Side-chain replacements in an antibody Fv against POP5

The target is ribonuclease P/MRP protein subunit POP5 from Chlorophyta; the sequence may be one domain of it: MVRFKNRFLLFELIWKDGRIDETLTEANIQAVLRDSLALNFGDYGLGVCLASQQVKYYNPLTNLCIVRCGRDQYKEVLASMTTITTFRYRTVMMHLLHNGGTLASCQRAAIEHNRAILQNMRLTQSQQKLASEAEERFQAMEI

Starting Fv, with VH and VL each numbered sequentially along its own chain: VH: QVQLQQWGAGLLKPSETLSLTCGVYGESVRGGIWSWVRQPPGKRLEWIGEINGAAMIIYHPSLKSRVTISLDMSKNQFSLNLTSVTAADTAVYFCARGINTDGGGFDPWGQGTLVTVSS VL: DIQMTQSPSFVSASVGDRVTITCRASQGVDEYLAWYQQKPGKAPKLVIYAADNLQSGVPSRFSGSGSGTEFTLTISSLQPEDFATYYCQHLFGYLSFGQGTKLEIK

Computed backbone of the complex, before any changes:
């Protein structure tokens, strides 16, 4: 049995304006990362990375994002993510919080950062519900 | 210098599907944000939605159930489909390129296509 | 959803006049605001981006100001080619446009 080796990258999206855009989704983050991979490494480089690359989580309220990628391509994914400086007419920084080889270590890091971010936020009732469900999503996440 | 040119049928009957295409020249669709905007006769511009090169899509909520924006990387084009049209969908439809910087706006725009939905 | 309201809806002015058009947002949009000029039968043309930045190729008599909820477009000395309809647009979340201000010759 051949085991595919993965890396799990935890990012925080830090917006220059500090505003929350609830219209943003995991699919949006996946799309902008894919575009960045193609721009930095061409169509061949994108194709090599896409075999194992997936955005596993994004929450616009906390701006935490988990990216799975292959062990052999994680540097390309990391470089392509961190070179994103604008997104949907706004300035952003893709800040790396955790880089690990196991889903479990990334889940623990995500839970810790999620709790810290929420302690400093004022949320509406609907936002509070979405934020409190995040820990269950992290623990239910699969490779 | 980027240029947009658009085409599609301009006369529809109620319940038909509006279909427009925008060709992008001088830049790859992969690197941009591509929007559709409409303007009913004598009224304000209405943003419909946008797509980027890897099929990131955002629709205005009022149209989300009827609208599809898609991208063709091989032809360097993007398109608009709006299903179940009524007379309220009569407008000039524009494609536009979003400038991806803080508050960047739309530049350039396509030439516009008048779409009339007959009663 | 952020509503954009322009005032006045209509301006009658002479060549050489200073004209100011106001755009108000129902919620703060920081500097995420653009201004467009549209002539009949034509697509809009970007004039100002990020509230106060002049787009390339636009004459320096055009200027923008404001932040948050209140924004202005000013034409310092009106020229014949400036008679058009002007729209503001916010660029946060779901994008939307103001209702327009028509600038006509007096």
């Amino acid at each position: 049995m051949v085991r595919f080796k993965n890396r799990f990258l935890l990012f925080e999206l830090i917006w220059k304006d500090g505003r929350i855009d609830e219209t943003l989704t995991e699919a949006n983050i996946q799309a902008v990362l894919r575009d960045s991979l193609a721009l930095n490494f061409g169509d061949y480089g994108l194709g090599v990375c896409l075999a194992s690359q997936q955005v596993k989580y994004y929450n616009p309220l906390t701006n935490l994002c988990i990216v799975r990628c292959g062990r052999d391509q994680y540097k390309e994914v990391l470089a392509s993510m961190t070179t994103i400086t604008t997104f949907r007419y706004r300035t952003v920084m893709m800040h790396l919080l955790h880089n690990g080889g196991t889903l479990a270590s990334c889940q623990r890091a995500a839970i810790e950062h999620n709790r810290a971010i929420l302690q400093n936020m004022r949320l509406t009732q609907s936002q509070q519900k979405l934020a409190s469900e995040a820990e269950e999503r992290f623990q239910a996440m699969e490779i | 210098q980027v240029q947009l040119q658009q085409w599609g049928a301009g006369l529809l009957k109620p319940s038909e599907t509006l279909s427009l295409t925008c060709g992008v020249y001088g830049e790859s669709v992969r690197g941009g944000i591509w929007s559709w905007v409409r303007q009913p006769p004598g009224k304000r511009l209405e943003w419909i939605g946008e797509i980027n090169g890897a099929a990131m899509i955002i629709y205005h909520p009022s149209l989300k159930s009827r609208v599809t924006i898609s991208l063709d990387m091989s032809k360097n084009q993007f398109s608009l489909n709006l299903t179940s049209v009524t007379a309220a969908d009569t407008a000039v439809y524009f494609c536009a390129r979003g400038i991806n910087t803080d508050g960047g706006g739309f530049d350039p725009w396509g030439q516009g296509t008048l779409v009339t939905v007959s009663s | 959803d952020i509503q954009m309201t322009q005032s006045p809806s209509f301006v009658s002015a002479s060549v050489g006049d200073r004209v100011t058009i106001t755009c108000r947002a129902s919620q703060g949009v920081d500097e995420y605001l653009a201004w467009y000029q549209q002539k009949p039968g034509k697509a809009p043309k970007l004039v100002i981006y990020a509230a106060d930045n002049l787009q390339s190729g636009v004459p320096s008599r055009f200027s923008g100001s404001g932040s948050g909820t209140e924004f202005t477009l000013t034409i310092s000395s009106l020229q014949p080619e400036d008679f058009a309809t002007y729209y503001c647009q916010h660029l946060f979340g779901y994008l939307s446009f103001g209702q327009g201000t028509k600038l006509e010759i007096k």

The structures and the verdicts on binding are all computed estimates of interface quality, and no experiment stands behind them.

1. The first candidate carries Y32N in VL, in CDR-L1. Following Y32N, this binder is predicted to bind the target more strongly, so it becomes the reference. In the starting model, VL Y32 hydrogen-bonds to target D17 and packs against target D17 and R90, both in loops. N32 is smaller and has only slight contact with target D17, Y89 and R90. Elsewhere, VH E50 gains a hydrogen bond to target Y89, while VL D30 loses its salt bridge with target R19 but now packs on target D17. VH R30 and VH A54 also give up some packing, on target A38 and R34. More is lost than gained around position 32 itself, so the contacts do not explain the improvement.

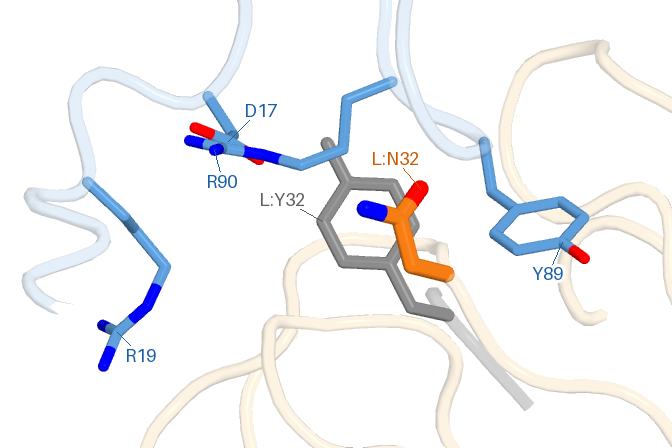
VL Y32N beside target D17, R19, Y89 and R90, with the old side chain in gray, the new one in orange and the target's residues in blue. Throughout, dashed lines are the polar contacts of just the one model drawn; the discussion ignores those that don't recur across predictions.

2. The next candidate joins I99R in VH CDR-H3 with F92Y in VL CDR-L3. The verdict on I99R + F92Y is a predicted destabilizing change for binding, and the reference stays. VH position 99 has only slight contact with target Y89, before and after. VL F92 packs on target R19, I20, D21 and R90. Y92 keeps R19 and R90, gains packing and a hydrogen bond with D17, and loses I20 and D21. The hydrogen bond from VH E50 to target Y89 also disappears. Tyrosine's added hydroxyl makes the ring more polar, which may suit I20 less well, but the two replacements came together and neither can be blamed alone.

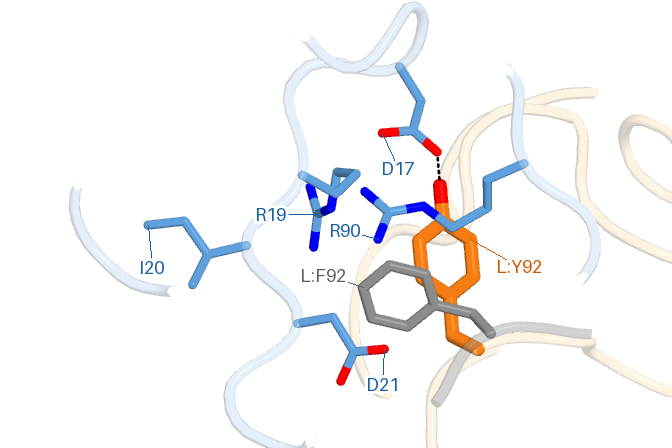
VL F92Y beside target D17, R19, I20, D21 and R90.

3. This candidate pairs F106L in VH CDR-H3 with L91D in VL CDR-L3. Tagged F106L + L91D, the binder is predicted to bind the target far less readily, and the reference is kept. In the reference, VL L91 packs on target Y89, and VH F106 lies lightly against the same residue. The model does not place the new complex reliably, so its contacts cannot be read. A plausible reason is that aspartate, small and negatively charged, is a poor stand-in for leucine's greasy side chain against an aromatic ring. The share owed to F106L remains unknown.

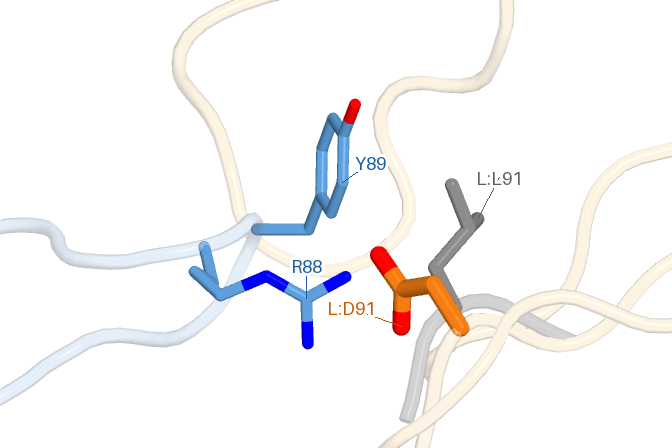
VL L91D, laid onto the earlier design's pose, beside target R88 and Y89.

4. Here S35E in VH CDR-H1 is combined with G98M in VH CDR-H3. Carrying S35E + G98M, the complex with the target is predicted to be far less stable than the reference, which remains in place. Both original residues are small and touch target Y89 only slightly. Again the modelled pose is too uncertain to show what replaces those contacts. The new negative charge at 35, the added bulk at 98, or both may fit poorly here; the pair does not say which.

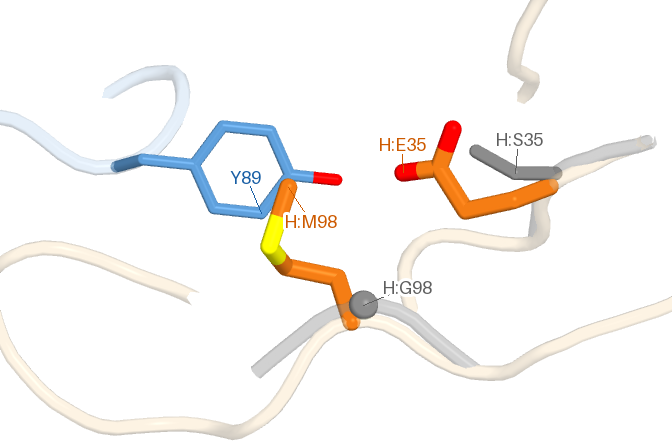
VH S35E and VH G98M, laid onto the earlier design's pose, beside target Y89.

5. The candidate now carries T101E in VH CDR-H3 and L95T in VL CDR-L3. The predicted interface of T101E + L95T is likely much worse than that of the reference, which is retained. VH T101 has light contact with target T86, Y89 and R90, while VL L95 packs on target Y89. No dependable pose emerges for the new pair. Threonine offers less hydrophobic surface than leucine, which may weaken the packing on Y89, though the glutamate could matter as much.

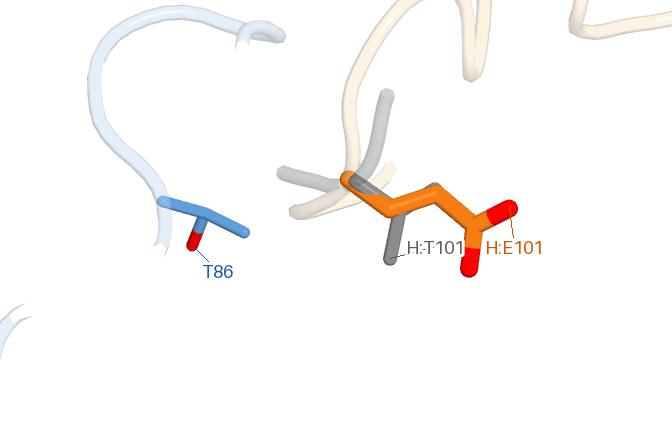
VH T101E, laid onto the earlier design's pose, beside target T86.

6. This candidate has one replacement, L91N in VL CDR-L3. Following L91N, this binder is expected to bind the target more weakly, and the reference does not change. N91 still packs on target Y89, as L91 does, but the hydrogen bond between VH E50 and target Y89 is lost. Asparagine's polar amide is probably a less favorable partner for the aromatic ring than leucine's hydrocarbon side chain. As no other residue changes, the predicted loss can be assigned to position 91.

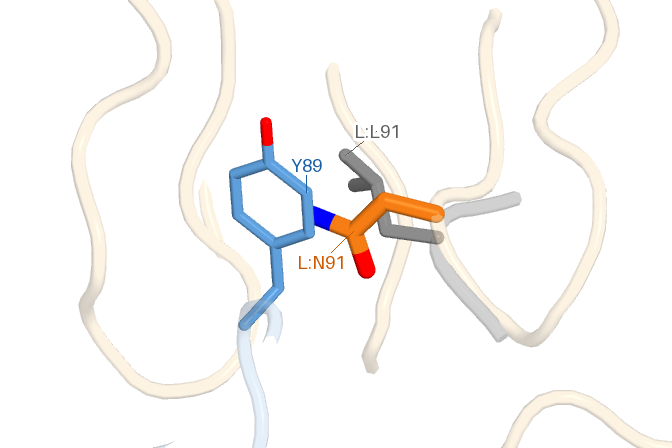
VL L91N beside target Y89.

7. G53R, in VH CDR-H2, is the only replacement in this candidate. The verdict on G53R is predicted to be neutral for binding, so the reference is not replaced. VH G53 has slight contact with target D35, on a helix. R53 packs on D35 and forms a salt bridge with it, pairing positive charge with negative. At the same time, neighboring VH A54 stops packing on D35, and this loss may offset the gain.

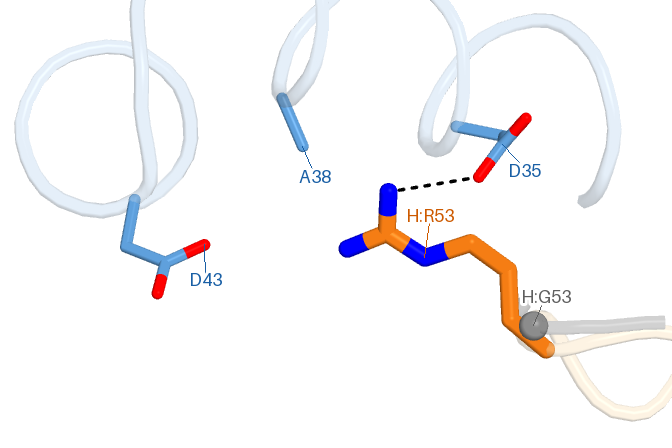
VH G53R beside target D35, A38 and D43.

8. This candidate brings together two VH replacements, N52Y in CDR-H2 and T101I in CDR-H3. Tagged N52Y + T101I, the binder is predicted to bind the target more readily, and it becomes the new reference. N52 has only slight contact with target D35. Y52 packs on target V32, F87 and R88, and its side chain hydrogen-bonds to the backbone of target T86. I101 keeps the same light contacts that T101 has with T86, Y89 and R90. VH E50 and VH F106 now pack on target Y89, while VH A54 no longer packs on D35, nor VH M56 on A31. Tyrosine's large aromatic side chain can cover more of this surface than asparagine, a likely contribution, but T101I was never tested apart from it.

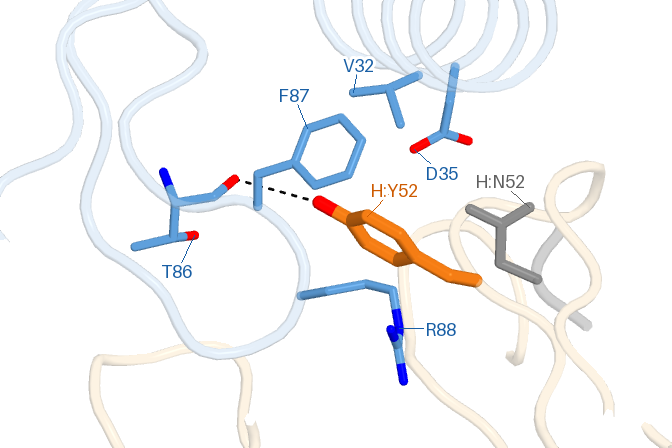
VH N52Y beside target V32, D35, T86, F87 and R88.

9. Two VL CDR-L3 replacements, L91Y and L95G, make up this candidate. Carrying L91Y + L95G, the complex with the target is predicted to be far less stable than the reference, which stands. Both leucines pack on target Y89 beforehand, and the model gives no trustworthy pose afterwards. Glycine has no side chain with which to cover Y89, which probably hurts; whether tyrosine at 91 adds to the damage cannot be separated.

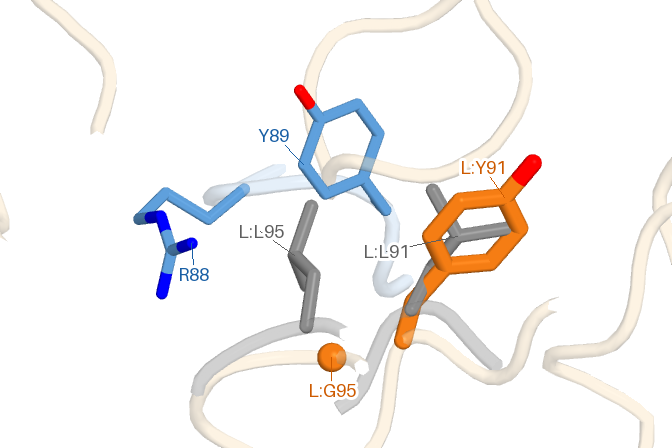
VL L91Y and VL L95G, laid onto the earlier design's pose, beside target R88 and Y89.

10. In this candidate, A55M in VH CDR-H2 accompanies I99T in VH CDR-H3. The predicted interface of A55M + I99T is likely about equal to that of the reference, which is kept. A55 lightly touches target A31, whereas the longer M55 packs on target A31, R34 and D35. T99 retains the slight contact with target Y89 that I99 has. VH F106 stops packing on Y89, which may cancel what the methionine adds.

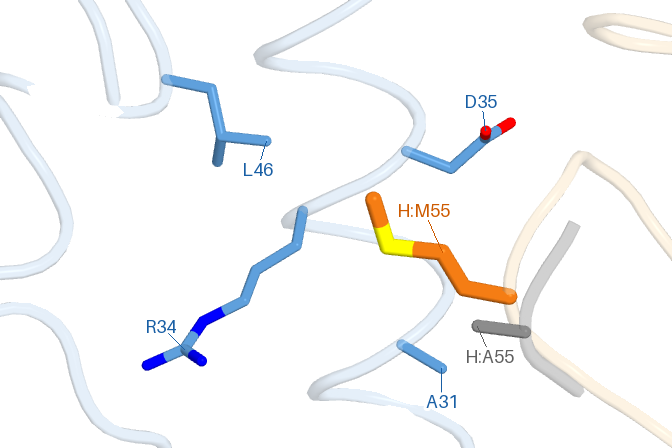
VH A55M beside target A31, R34, D35 and L46.

11. The candidate combines S35I in VH CDR-H1 with D30H in VL CDR-L1. Following S35I + D30H, this binder is predicted to bind the target about as strongly as before, and the reference carries on. I35 touches target Y89 as lightly as S35 does, and H30 packs on target D17 as D30 does. The backbone of VH A54 gains a hydrogen bond to target D35. Histidine removes a negative charge close to D17, itself negative, yet no net benefit is predicted. The largely unchanged contacts fit that result.

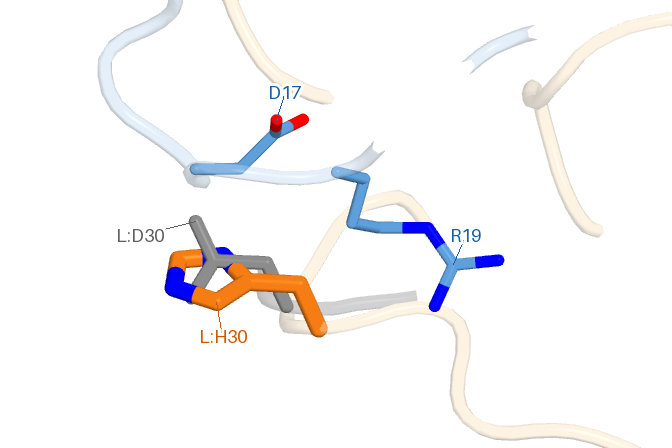
VL D30H beside target D17 and R19.

12. G53R in VH CDR-H2 returns, now with I99R in VH CDR-H3. The verdict on G53R + I99R is predicted to be stabilizing for binding, and this candidate becomes the reference. R53 packs on target V32, D35 and S36 and forms a salt bridge with D35. R99 has slight contact with target R88 and Y89. VH R30 switches its salt bridge from target D43 to D35, VH I33 packs on R88, and the side chain of VH Y52 adds a hydrogen bond to the backbone of R88. VH N100 loses one to the backbone of Y89. Extra positive charge near D35 is a reasonable explanation, but G53R alone was neutral on an earlier reference, so the gain belongs to the pair in this context.

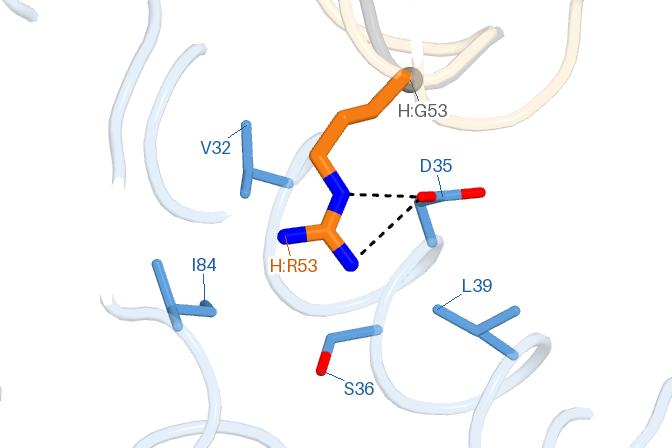
VH G53R beside target V32, D35, S36, L39 and I84.

13. This candidate carries R30H in VH CDR-H1 and L95T in VL CDR-L3. Tagged R30H + L95T, the binder is predicted to bind the target far less readily, leaving the reference as it was. R30 forms a salt bridge with target D35; H30 only grazes it. L95 packs on target Y89; T95 holds no steady contact with the target. VH I33 and VH Y52 lose their contacts with R88, and VH E50 its packing on Y89. Weaker charge pairing and less hydrophobic cover could both contribute, in unknown proportion.

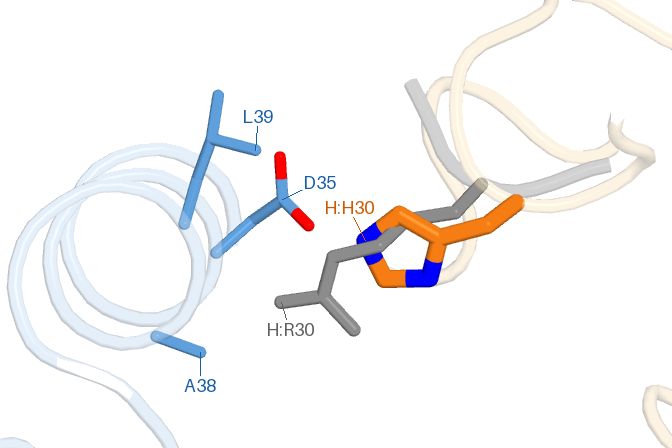
VH R30H beside target D35, A38 and L39.

14. Next come M56F in VH CDR-H2 and R99A in VH CDR-H3. Carrying M56F + R99A, the complex with the target is predicted to be less stable than the reference, which is retained. M56 packs on target N28, V32 and F87, and F56 adds R88 to these. A99 touches only Y89, and slightly. VH N100 gains packing on T86, but VH I33 loses its packing on R88, VH Y52 its hydrogen bond to the backbone of R88, and VH R53 its packing on V32. These scattered losses fit the weaker prediction without showing which replacement causes them.

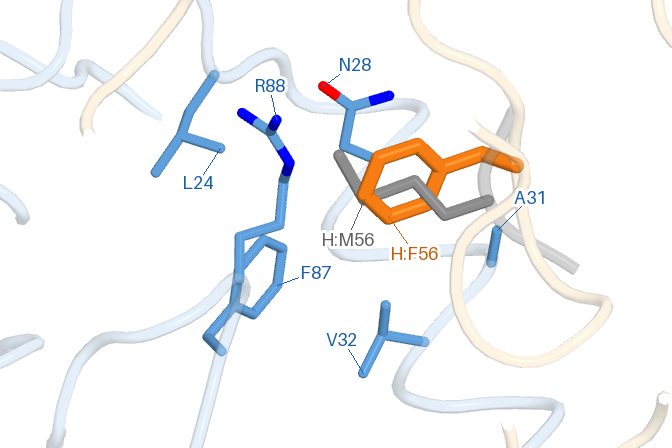
VH M56F beside target L24, N28, A31, V32, F87 and R88.

15. The candidate here has a single replacement, N100L in VH CDR-H3. The predicted interface of N100L is likely worse than that of the reference, which is unchanged. The side chain of N100 hydrogen-bonds to target T86 and to the backbone of target R88. L100 packs on both residues instead. Leucine's side chain cannot form hydrogen bonds, so the added packing probably does not make up for those lost.

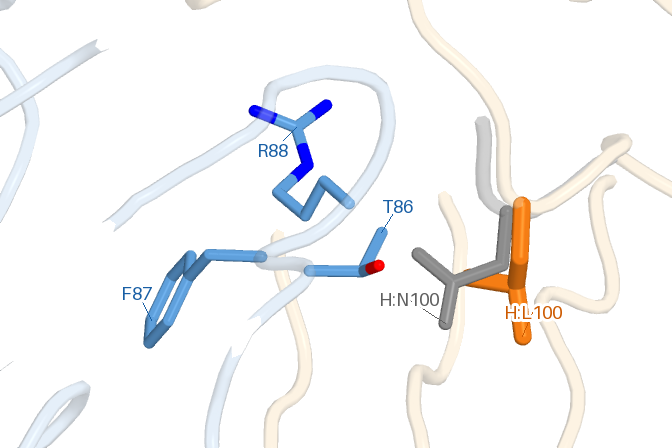
VH N100L beside target T86, F87 and R88.

The best design overall is the candidate from paragraph 12, predicted to be far better than the starting Fv. It carries Y32N in VL and N52Y, G53R, I99R and T101I in VH: VH: QVQLQQWGAGLLKPSETLSLTCGVYGESVRGGIWSWVRQPPGKRLEWIGEIYRAAMIIYHPSLKSRVTISLDMSKNQFSLNLTSVTAADTAVYFCARGRNIDGGGFDPWGQGTLVTVSS VL: DIQMTQSPSFVSASVGDRVTITCRASQGVDENLAWYQQKPGKAPKLVIYAADNLQSGVPSRFSGSGSGTEFTLTISSLQPEDFATYYCQHLFGYLSFGQGTKLEIK

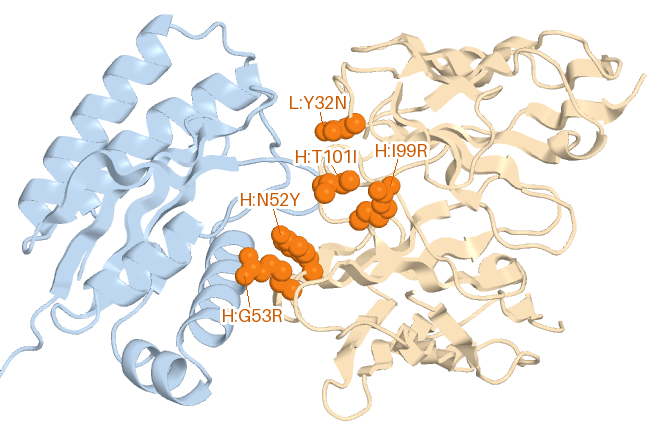
The whole final complex, with the target in pale blue, the binder in pale orange and the side chains that differ from the start as orange spheres.

What this target wants from a binder, as far as the predictions go, is hydrophobic cover over Y89, positive charge near D35 and hydrogen bonding along the T86 to R88 loop. For Y89, they favor leucine at VL 91 and 95. Asparagine at 91 is worse on its own, and every candidate with aspartate or tyrosine at 91, or threonine or glycine at 95, fares far worse, though always with a second replacement. Near D35, arginine suits VH 53 in the final context, and arginine at VH 30 looks worth keeping, though its loss was tested only alongside L95T. On the loop, asparagine at VH 100 is supported by a single replacement, and tyrosine at VH 52 by a gain shared with T101I. VH E50 and VH D102, modelled in salt bridges with target R88 and K16, were never varied; keeping them is sensible but untested. Asparagine at VL 32 is favored for reasons the contacts do not show, and the value of arginine at VH 99 remains unresolved. The predictions advise against glutamate at VH 35 or 101 and methionine at VH 98, with the caution that each was tried only in a pair.